# Editing a three-helix minibinder against BAG5

The target is a helical domain of BAG family molecular chaperone regulator 5 (BAG5), a co-chaperone of Hsp70. Its site runs along neighbouring helices, where a hydrophobic strip is bordered by charged side chains.

Target sequence: MGDLSFRPKAELQSLLTHLDQVDTAKNPCIREARRRAVVEVQAIITFLDLREALVCRQPGPAEHPSHRAVWMVLGSLSDLQAQVLGFDGKRADKSYMMLEELLTKQLLTLDAVDPQGDETTKMARKQAVKFAQNILNYLDMKTDEWEY

Starting binder, 67 residues: SSAEVMRLADQLQEIHRKLYAEPNSPALYQQLIDVLKQLYEATEDPEVKELAEQAIEKAIRVKKLVQ

Backbone model:
């Protein structure tokens, strides 16, 4: 059990595999590009799912209010993301505080959305929350290295 | 390359923002599809490839629905 002599070649190859995987996973440019792409494409998927549900709504019943609520938040988050991507200030700046406050308000709005058992709304709200949290994390990451 | 993936992600974000304002524009959905295809080819990350493929399929369906 813990017999190191039993697997000396496998241990060496495991270390080489780990170093290669760590090297790829820890490359800042590759990790940031991956994270940015994942966040944006997931937000697009949420938009498309909700848009498809809205377009497919039958004549008669009004648009599901919870779909509209999530839709409004997604639009606000898209605008806020653009502002966060362009932000080059510090945490003490009033614009940082405004961006953080506006993103937090969107999270509170999403928390208040009642899906009423609608699975599309539940999924869209979860993705919108993830989108908002990722924007906040990106904002925090940008400003951690510029504390002057 | 990471720089190309970042540039494509920036393009996707801009198209996404425009779609909020014009959610019935087939041309914007086509632009989205085209850039998602470029992202699919530019990335080596299997998660990003899978997400891009899913988004393309959904965008094609929504484009047809709004035409």
């Amino acid at each position: 059990m813990g017999d190191l002599s039993f697997r000396p070649k496998a241990e060496l190859q495991s270390l080489l595999t780990h170093l290669d995987q760590v090297d790829t996973a820890k490359n800042p440019c590759i990790r940031e590009a991956r994270r940015r792409a994942v966040v944006e494409v997931q937000a697009i998927i949420t938009f498309l799912d909700l848009r498809e549900a809205l377009v497919c709504r039958q004549p008669g019943p009004a648009e599901h209010p919870s779909h509209r609520a999530v839709w409004m938040v997604l639009g606000s988050l898209s605008d806020l993301q653009a502002q966060v991507l362009g932000f080059d200030g510090k945490r003490a700046d009033k614009s940082y505080m405004m961006l953080e406050e506006l993103l937090t308000k969107q999270l509170l709005t999403l928390d208040a959305v009642d899906p009423q058992g609608d699975e599309t709304t539940k999924m869209a709200r979860k993705q919108a929350v993830k989108f908002a949290q990722n924007i906040l994390n990106y904002l925090d990451m940008k400003t951690d290295e510029w504390e002057y | 390359s990471s720089a190309e993936v970042m540039r494509l992600a920036d393009q996707l974000q801009e198209i996404h923002r425009k779609l909020y304002a014009e959610p019935n524009s087939p041309a914007l959905y086509q632009q989205l599809i085209d850039v998602l295809k470029q992202l699919y080819e530019a990335t080596e990350d299997p998660e990003v490839k899978e997400l891009a493929e899913q988004a393309i399929e959904k965008a094609i369906r929504v484009k047809k629905l709004v035409q």

The strip includes target Val41, Ile44, Ile45, Phe47 and Leu48, with Arg34, Arg36, Asp49, Arg51 and Glu52 around it. All structures here are computed, and every binding change reflects a model's assessment of the interface, not a measurement.

Each candidate edits the binder and is compared with the working design, the best one so far.

## Glutamine 13 to glutamate, alanine 59 to leucine

Predicted binding is about the same, so neither edit is kept. In helix 1, Glu13 stays against target Glu40 and reaches Ala82, but gives up the hydrogen bond to the Ser78 backbone. In helix 3, Leu59 touches target Leu48 just as alanine does.

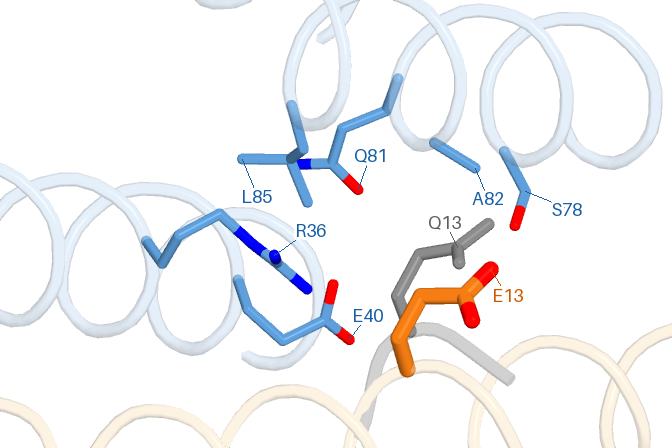
Glutamine 13 to glutamate near target Glu40, Ser78 and Ala82, with the old side chain gray, the new one orange and target residues blue. In every panel, a dashed line is a polar contact in that particular model; only those that persist from model to model count as bonds in the text.

## Serine 2 to proline, alanine 9 to isoleucine, proline 26 to valine, lysine 37 to glutamate

The modelled interaction is essentially unchanged, and the starting binder stays. Pro2 adds target Cys29, and Ile9 extends from target Arg36 to Ala37 and Glu40. Binder Gln13 loses its hold on target Ser78 and Gln81, perhaps offsetting those gains. Positions 26 and 37 make no steady contact either way.

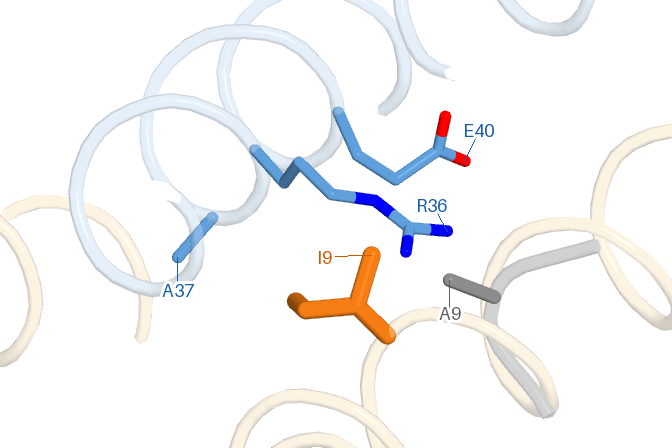
Alanine 9 to isoleucine beside target Arg36, Ala37 and Glu40.

## Arginine 17 to lysine, leucine 39 to tyrosine

This pair is predicted to strengthen binding greatly and becomes the working design. Leu39, in helix 2, only grazes target Val41, whereas the longer tyrosine rests on both Ala37 and Val41. Position 17 loses a marginal contact with target Ser78 and Asp79. Better hydrophobic coverage is a plausible explanation, though neither edit is tested alone.

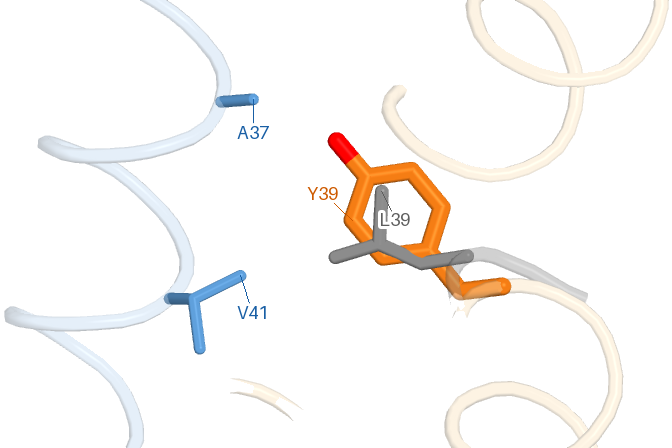
Leucine 39 to tyrosine beside target Ala37 and Val41.

## Tyrosine 29 to isoleucine, lysine 58 to isoleucine

The candidate is predicted to bind much worse and is dropped. Tyr29 covers target Phe47 and Leu48, which the smaller isoleucine no longer steadily reaches. Lys58, in helix 3, lays its carbon chain over target Ile45 and Leu48 and pairs its charge with Asp49. Ile58 keeps only Leu48.

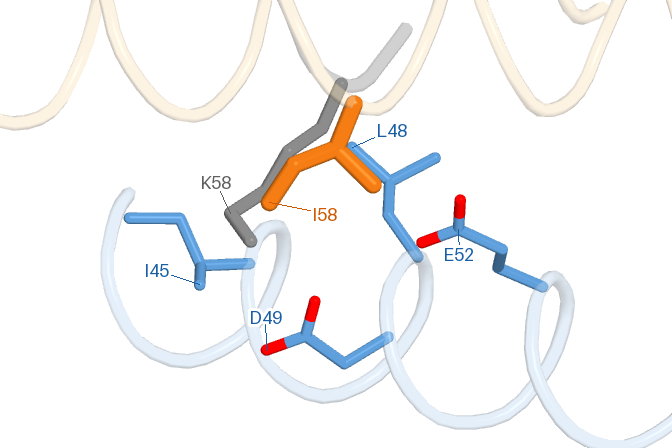
Lysine 58 to isoleucine near target Ile45, Leu48 and Asp49.

## Leucine 32 to isoleucine, tyrosine 39 to methionine, lysine 58 to asparagine, valine 62 to tryptophan

Here the modelled interaction gets much weaker, and the edits are discarded. Trp62 spreads from target Leu48 onto Arg51, Glu52 and Cys56. However, Ile32 loses target Leu48, Met39 loses Val41, and Asn58 leaves Ile45 and reduces the Asp49 salt bridge to a hydrogen bond. New contact at the edge apparently cannot make up for these losses.

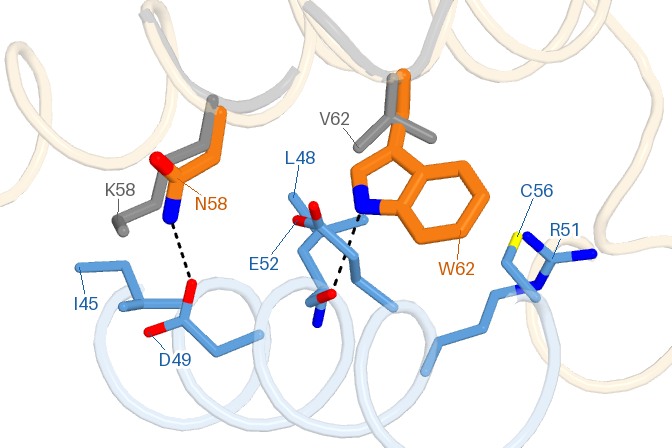
Valine 62 to tryptophan and lysine 58 to asparagine near target Leu48, Asp49 and Glu52, with the old binder laid onto the new pose.

## Glutamine 13 to tyrosine, lysine 58 to aspartate

Together these are predicted to weaken binding sharply, so neither stays. Tyr13 exchanges target Glu40 and Leu85 for Ala82. Asp58 places a negative charge beside target Asp49, probably turning attraction into repulsion.

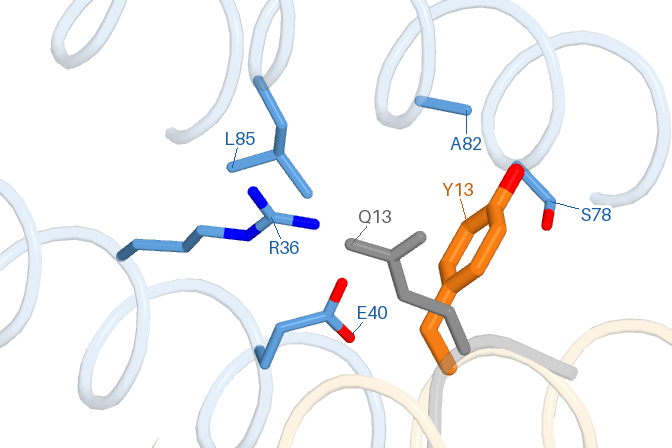
Glutamine 13 to tyrosine near target Glu40, Ala82 and Leu85.

## Alanine 9 to leucine

This single edit is predicted to bind far worse and is dropped. Alanine brushes target Arg36, while leucine sits on Ala37. Elsewhere, binder Tyr20 loses its hydrogen bond to the target Trp71 backbone. The contacts do not clearly explain so large a drop, and size alone is doubtful because isoleucine is tolerated here in an earlier combination.

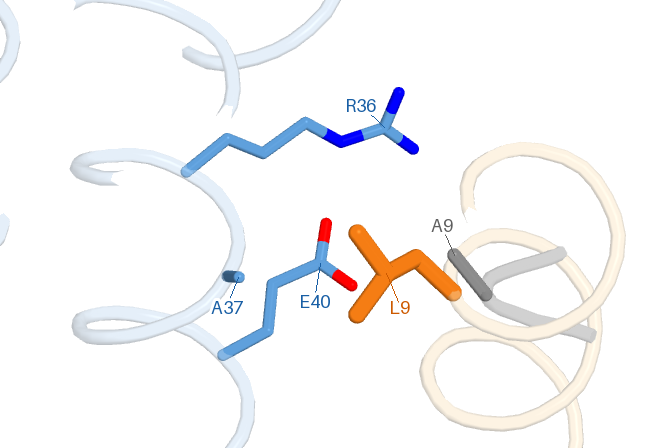
Alanine 9 to leucine beside target Arg36 and Ala37.

## Leucine 19 to phenylalanine, lysine 58 to leucine

The modelled interaction weakens greatly, leaving the working design in place. Phe19 meets target Phe47 as leucine does, but binder Tyr29 loses that same partner. Leu58 keeps target Leu48 while giving up Ile45 and the Asp49 salt bridge.

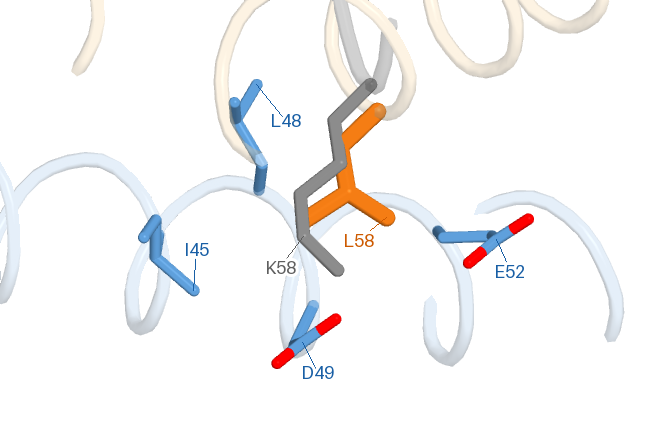
Lysine 58 to leucine near target Ile45, Leu48 and Asp49.

## Leucine 12 to threonine, tyrosine 20 to phenylalanine, tyrosine 29 to lysine, glutamate 47 to glutamine

This set is predicted to bind worse and is not kept. The binder shifts: Thr12 moves from target Ile44 to Asn27 and Cys29, and Gln47 trades the Arg34 salt bridge for contact with His18. Phe20 and Lys29 have no steady partners, where the tyrosines cover target Phe47, Leu48 and Trp71. With the whole pose moving, no single edit can be blamed.

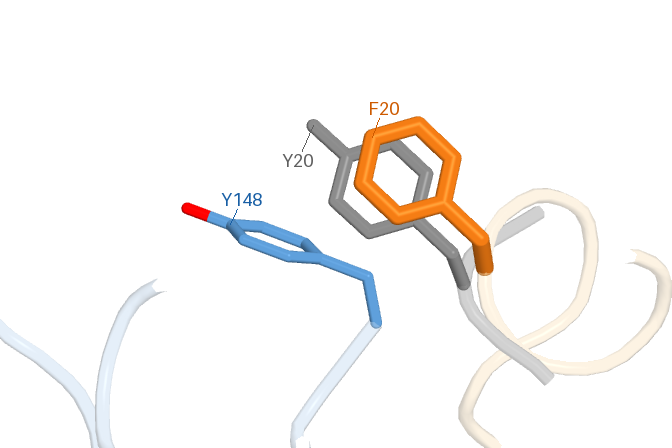
Tyrosine 20 to phenylalanine with target Tyr148, the old binder laid onto the new pose.

## Alanine 59 to glutamate, valine 62 to glutamate

Predicted binding is far weaker, and the pair is discarded. Both original residues touch target Leu48, but the model cannot place the edited binder with confidence. Two carboxylates would likely be unwelcome against a leucine flanked by target Asp49 and Glu52.

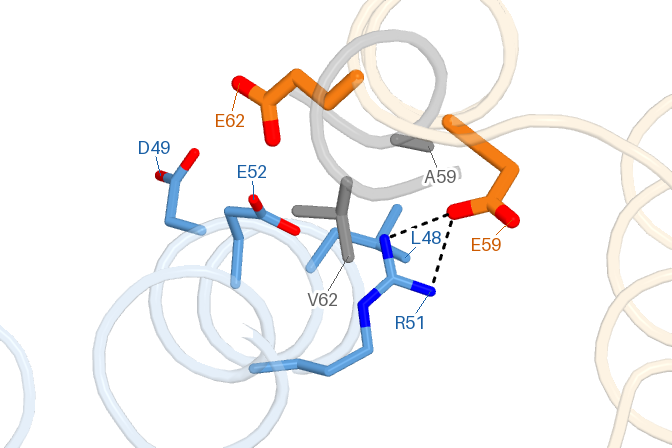
Valine 62 to glutamate and alanine 59 to glutamate near target Leu48, Asp49 and Glu52.

## Glutamine 13 to asparagine

The edit is predicted to weaken binding, so glutamine stays. Gln13 lies against target Glu40 and Leu85, while asparagine, one carbon shorter, only skims Glu40 and Gln81. Reach seems to matter, which fits the earlier tolerance of the equally long glutamate.

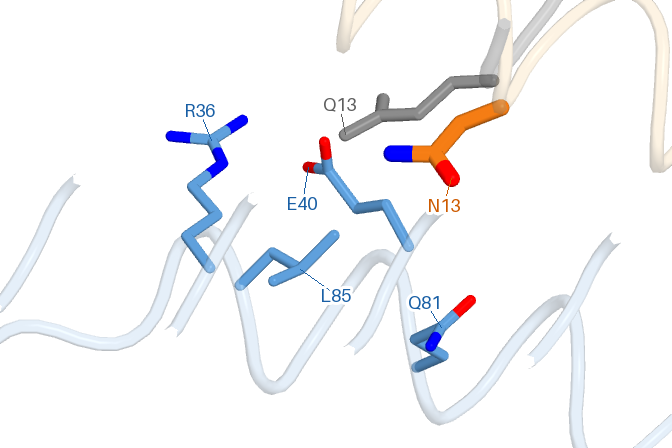
Glutamine 13 to asparagine near target Glu40, Gln81 and Leu85.

## Tyrosine 39 to phenylalanine, lysine 58 to leucine

The candidate is predicted to bind much worse and is set aside. Phe39 retains target Ala37 and Val41, and this time Leu58 touches Ile45, Leu48 and Asp49, just as lysine does. That points toward the missing salt bridge, although the lost tyrosine hydroxyl may also count.

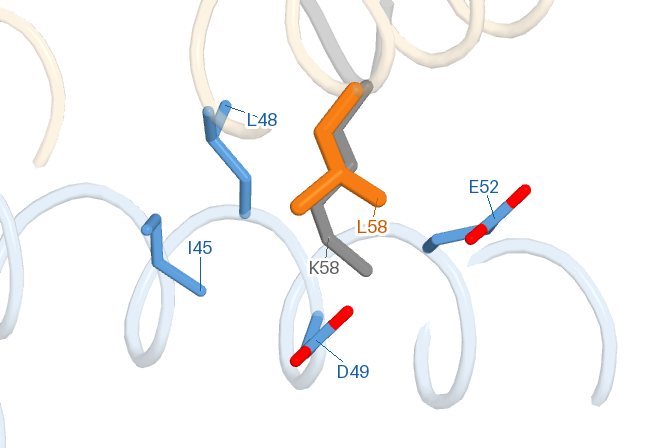
Lysine 58 to leucine beside target Ile45, Leu48 and Asp49.

## Asparagine 24 to aspartate, arginine 61 to tyrosine

The modelled interaction gets far weaker, and both edits are dropped. In the first loop, Asp24 turns a hydrogen bond with target Arg51 into a salt bridge. Tyr61 still touches target Glu52 but cannot pair with its charge. The two ion pairs may not be worth the same, though the edits are not separated.

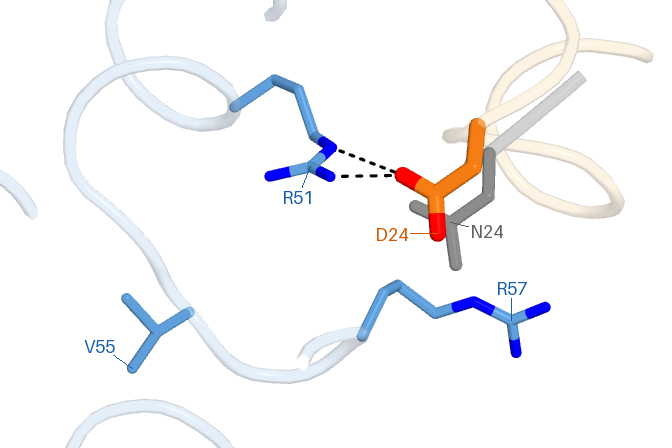
Asparagine 24 to aspartate near target Arg51, Val55 and Arg57.

## Lysine 58 to arginine

This edit is predicted to strengthen binding and joins the working design. Arginine keeps the contacts with target Ile45 and Leu48 and the salt bridge to Asp49. Since the partners are identical, the gain may come from its broad guanidinium group, which can engage a carboxylate through two hydrogen bonds.

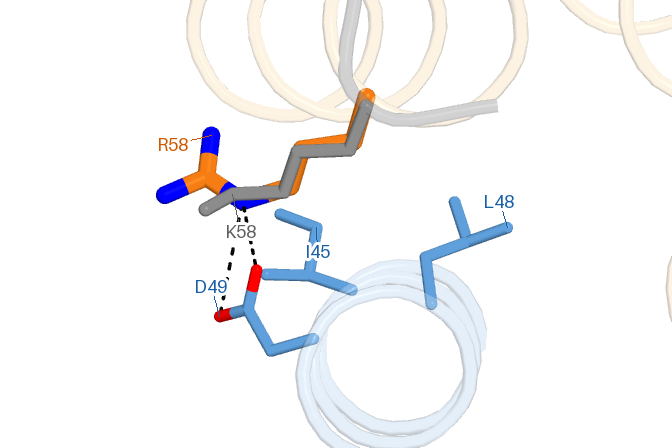
Lysine 58 to arginine beside target Ile45, Leu48 and Asp49.

## Arginine 58 to leucine, alanine 59 to phenylalanine

The pair is predicted to bind far worse, so the working design stands. The pose shifts, with Leu58 leaving target Ile45 and Asp49 and picking up Phe6. Phe59 reaches target Ile44 as well as Leu48, while binder Leu12 and Leu32 lose those respective partners. The ring may be displacing existing packing, on top of the lost charge.

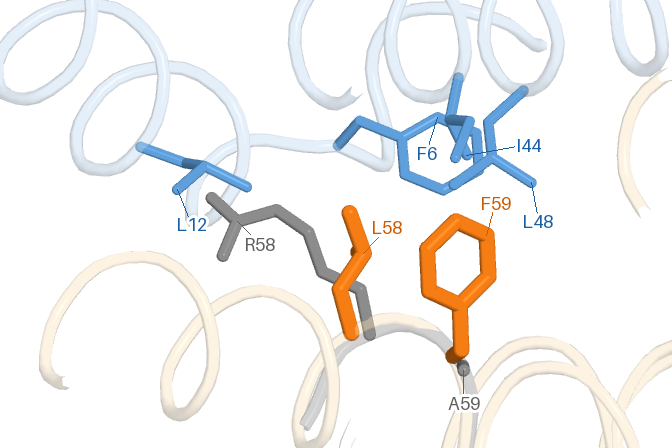
Arginine 58 to leucine and alanine 59 to phenylalanine near target Phe6, Ile44 and Leu48, with the old binder laid onto the new pose.

## Histidine 16 to leucine, lysine 17 to glutamine, alanine 52 to valine, leucine 65 to lysine

The modelled interaction gets stronger, and all four edits carry forward. Leu16 offers a fully nonpolar side chain to target Ala43, Ile44 and Phe47, histidine's former partners. Gln17 gains a hydrogen bond to target Asp79, Val52 sits more fully on Val41, and Lys65 adds a salt bridge to Glu52. Each suits its surroundings, but the credit cannot be divided.

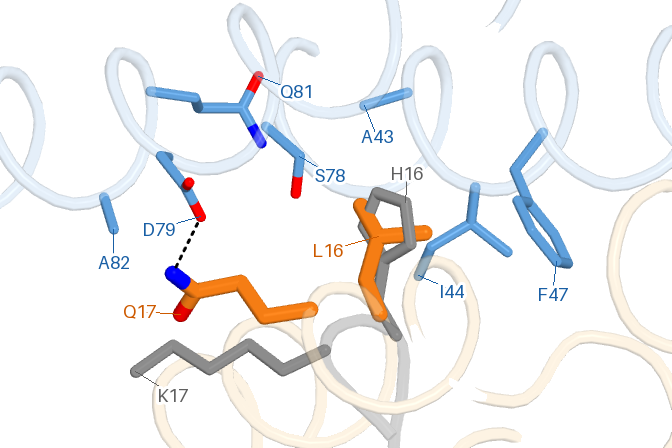
Histidine 16 to leucine and lysine 17 to glutamine near target Ala43, Ile44, Phe47 and Asp79.

## Serine 2 to proline, leucine 51 to isoleucine, valine 52 to isoleucine, alanine 55 to leucine

Predicted binding holds about level, and the edits are not adopted. Pro2 reaches target Cys29 and Ile30, and Leu55 extends from Ile45 to Val41 and Ile44. Meanwhile Ile51 loses target Val38, Ile52 only grazes Val41, and the shifted pose breaks the loop's hydrogen bonds to Arg51. Gains and losses seem to cancel.

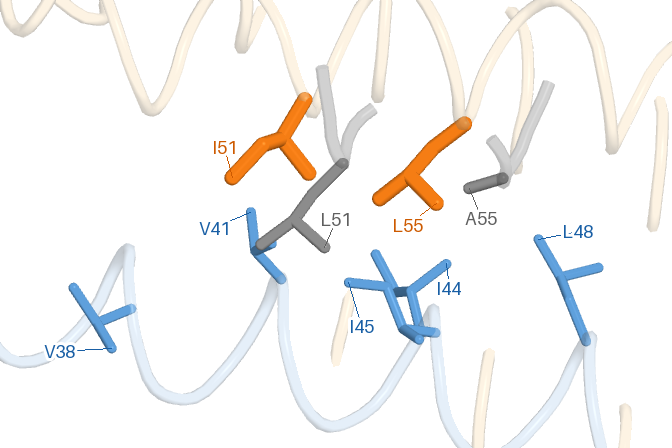
Leucine 51 to isoleucine and alanine 55 to leucine near target Val38, Val41, Ile44 and Ile45.

## The best design

The best design carries Leu16, Gln17, Tyr39, Val52, Arg58 and Lys65. It is predicted to bind far better than the start, with a confidently modelled interface.

Final sequence: SSAEVMRLADQLQEILQKLYAEPNSPALYQQLIDVLKQYYEATEDPEVKELVEQAIERAIRVKKKVQ

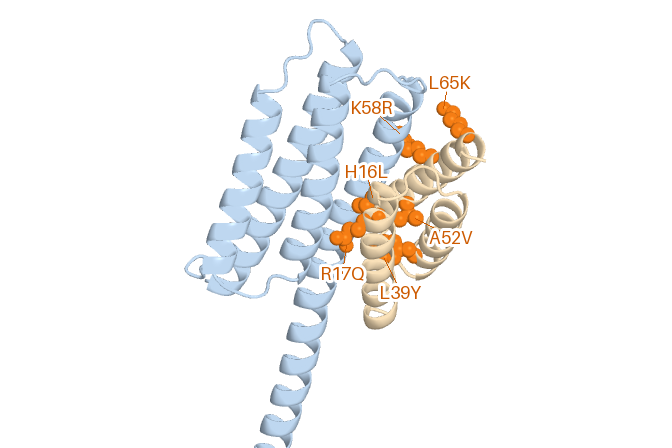
The final complex, with the target pale blue, the binder pale orange and side chains that differ from the start as orange spheres.

## What this target wants from a binder

The predictions favor close nonpolar coverage of the strip. Binder Leu12, Leu16, Leu19, Tyr29 and Leu32 cover target Ile44, Phe47 and Leu48, while Leu51 and Val52 cover Val41. Tyrosines at binder positions 20 and 39 reach target Trp71 and Ala37, respectively.

Around the strip, they favor complementary charge. The clearest case is binder position 58, where arginine outperforms lysine against target Asp49, and every candidate without a positive charge there is predicted to bind much worse, always alongside other edits. Binder Arg61 and Lys65 meet target Glu52, while Asp10, Asp45 and Glu47 meet target Arg36 and Arg34. Glutamines at binder positions 13 and 17 supply hydrogen bonds around target Ser78, Asp79 and Gln81.

The predictions argue against acidic residues at binder positions 58, 59 and 62, leucine at 9, and shortening position 13. Extra bulk that displaces existing contacts brings no predicted gain.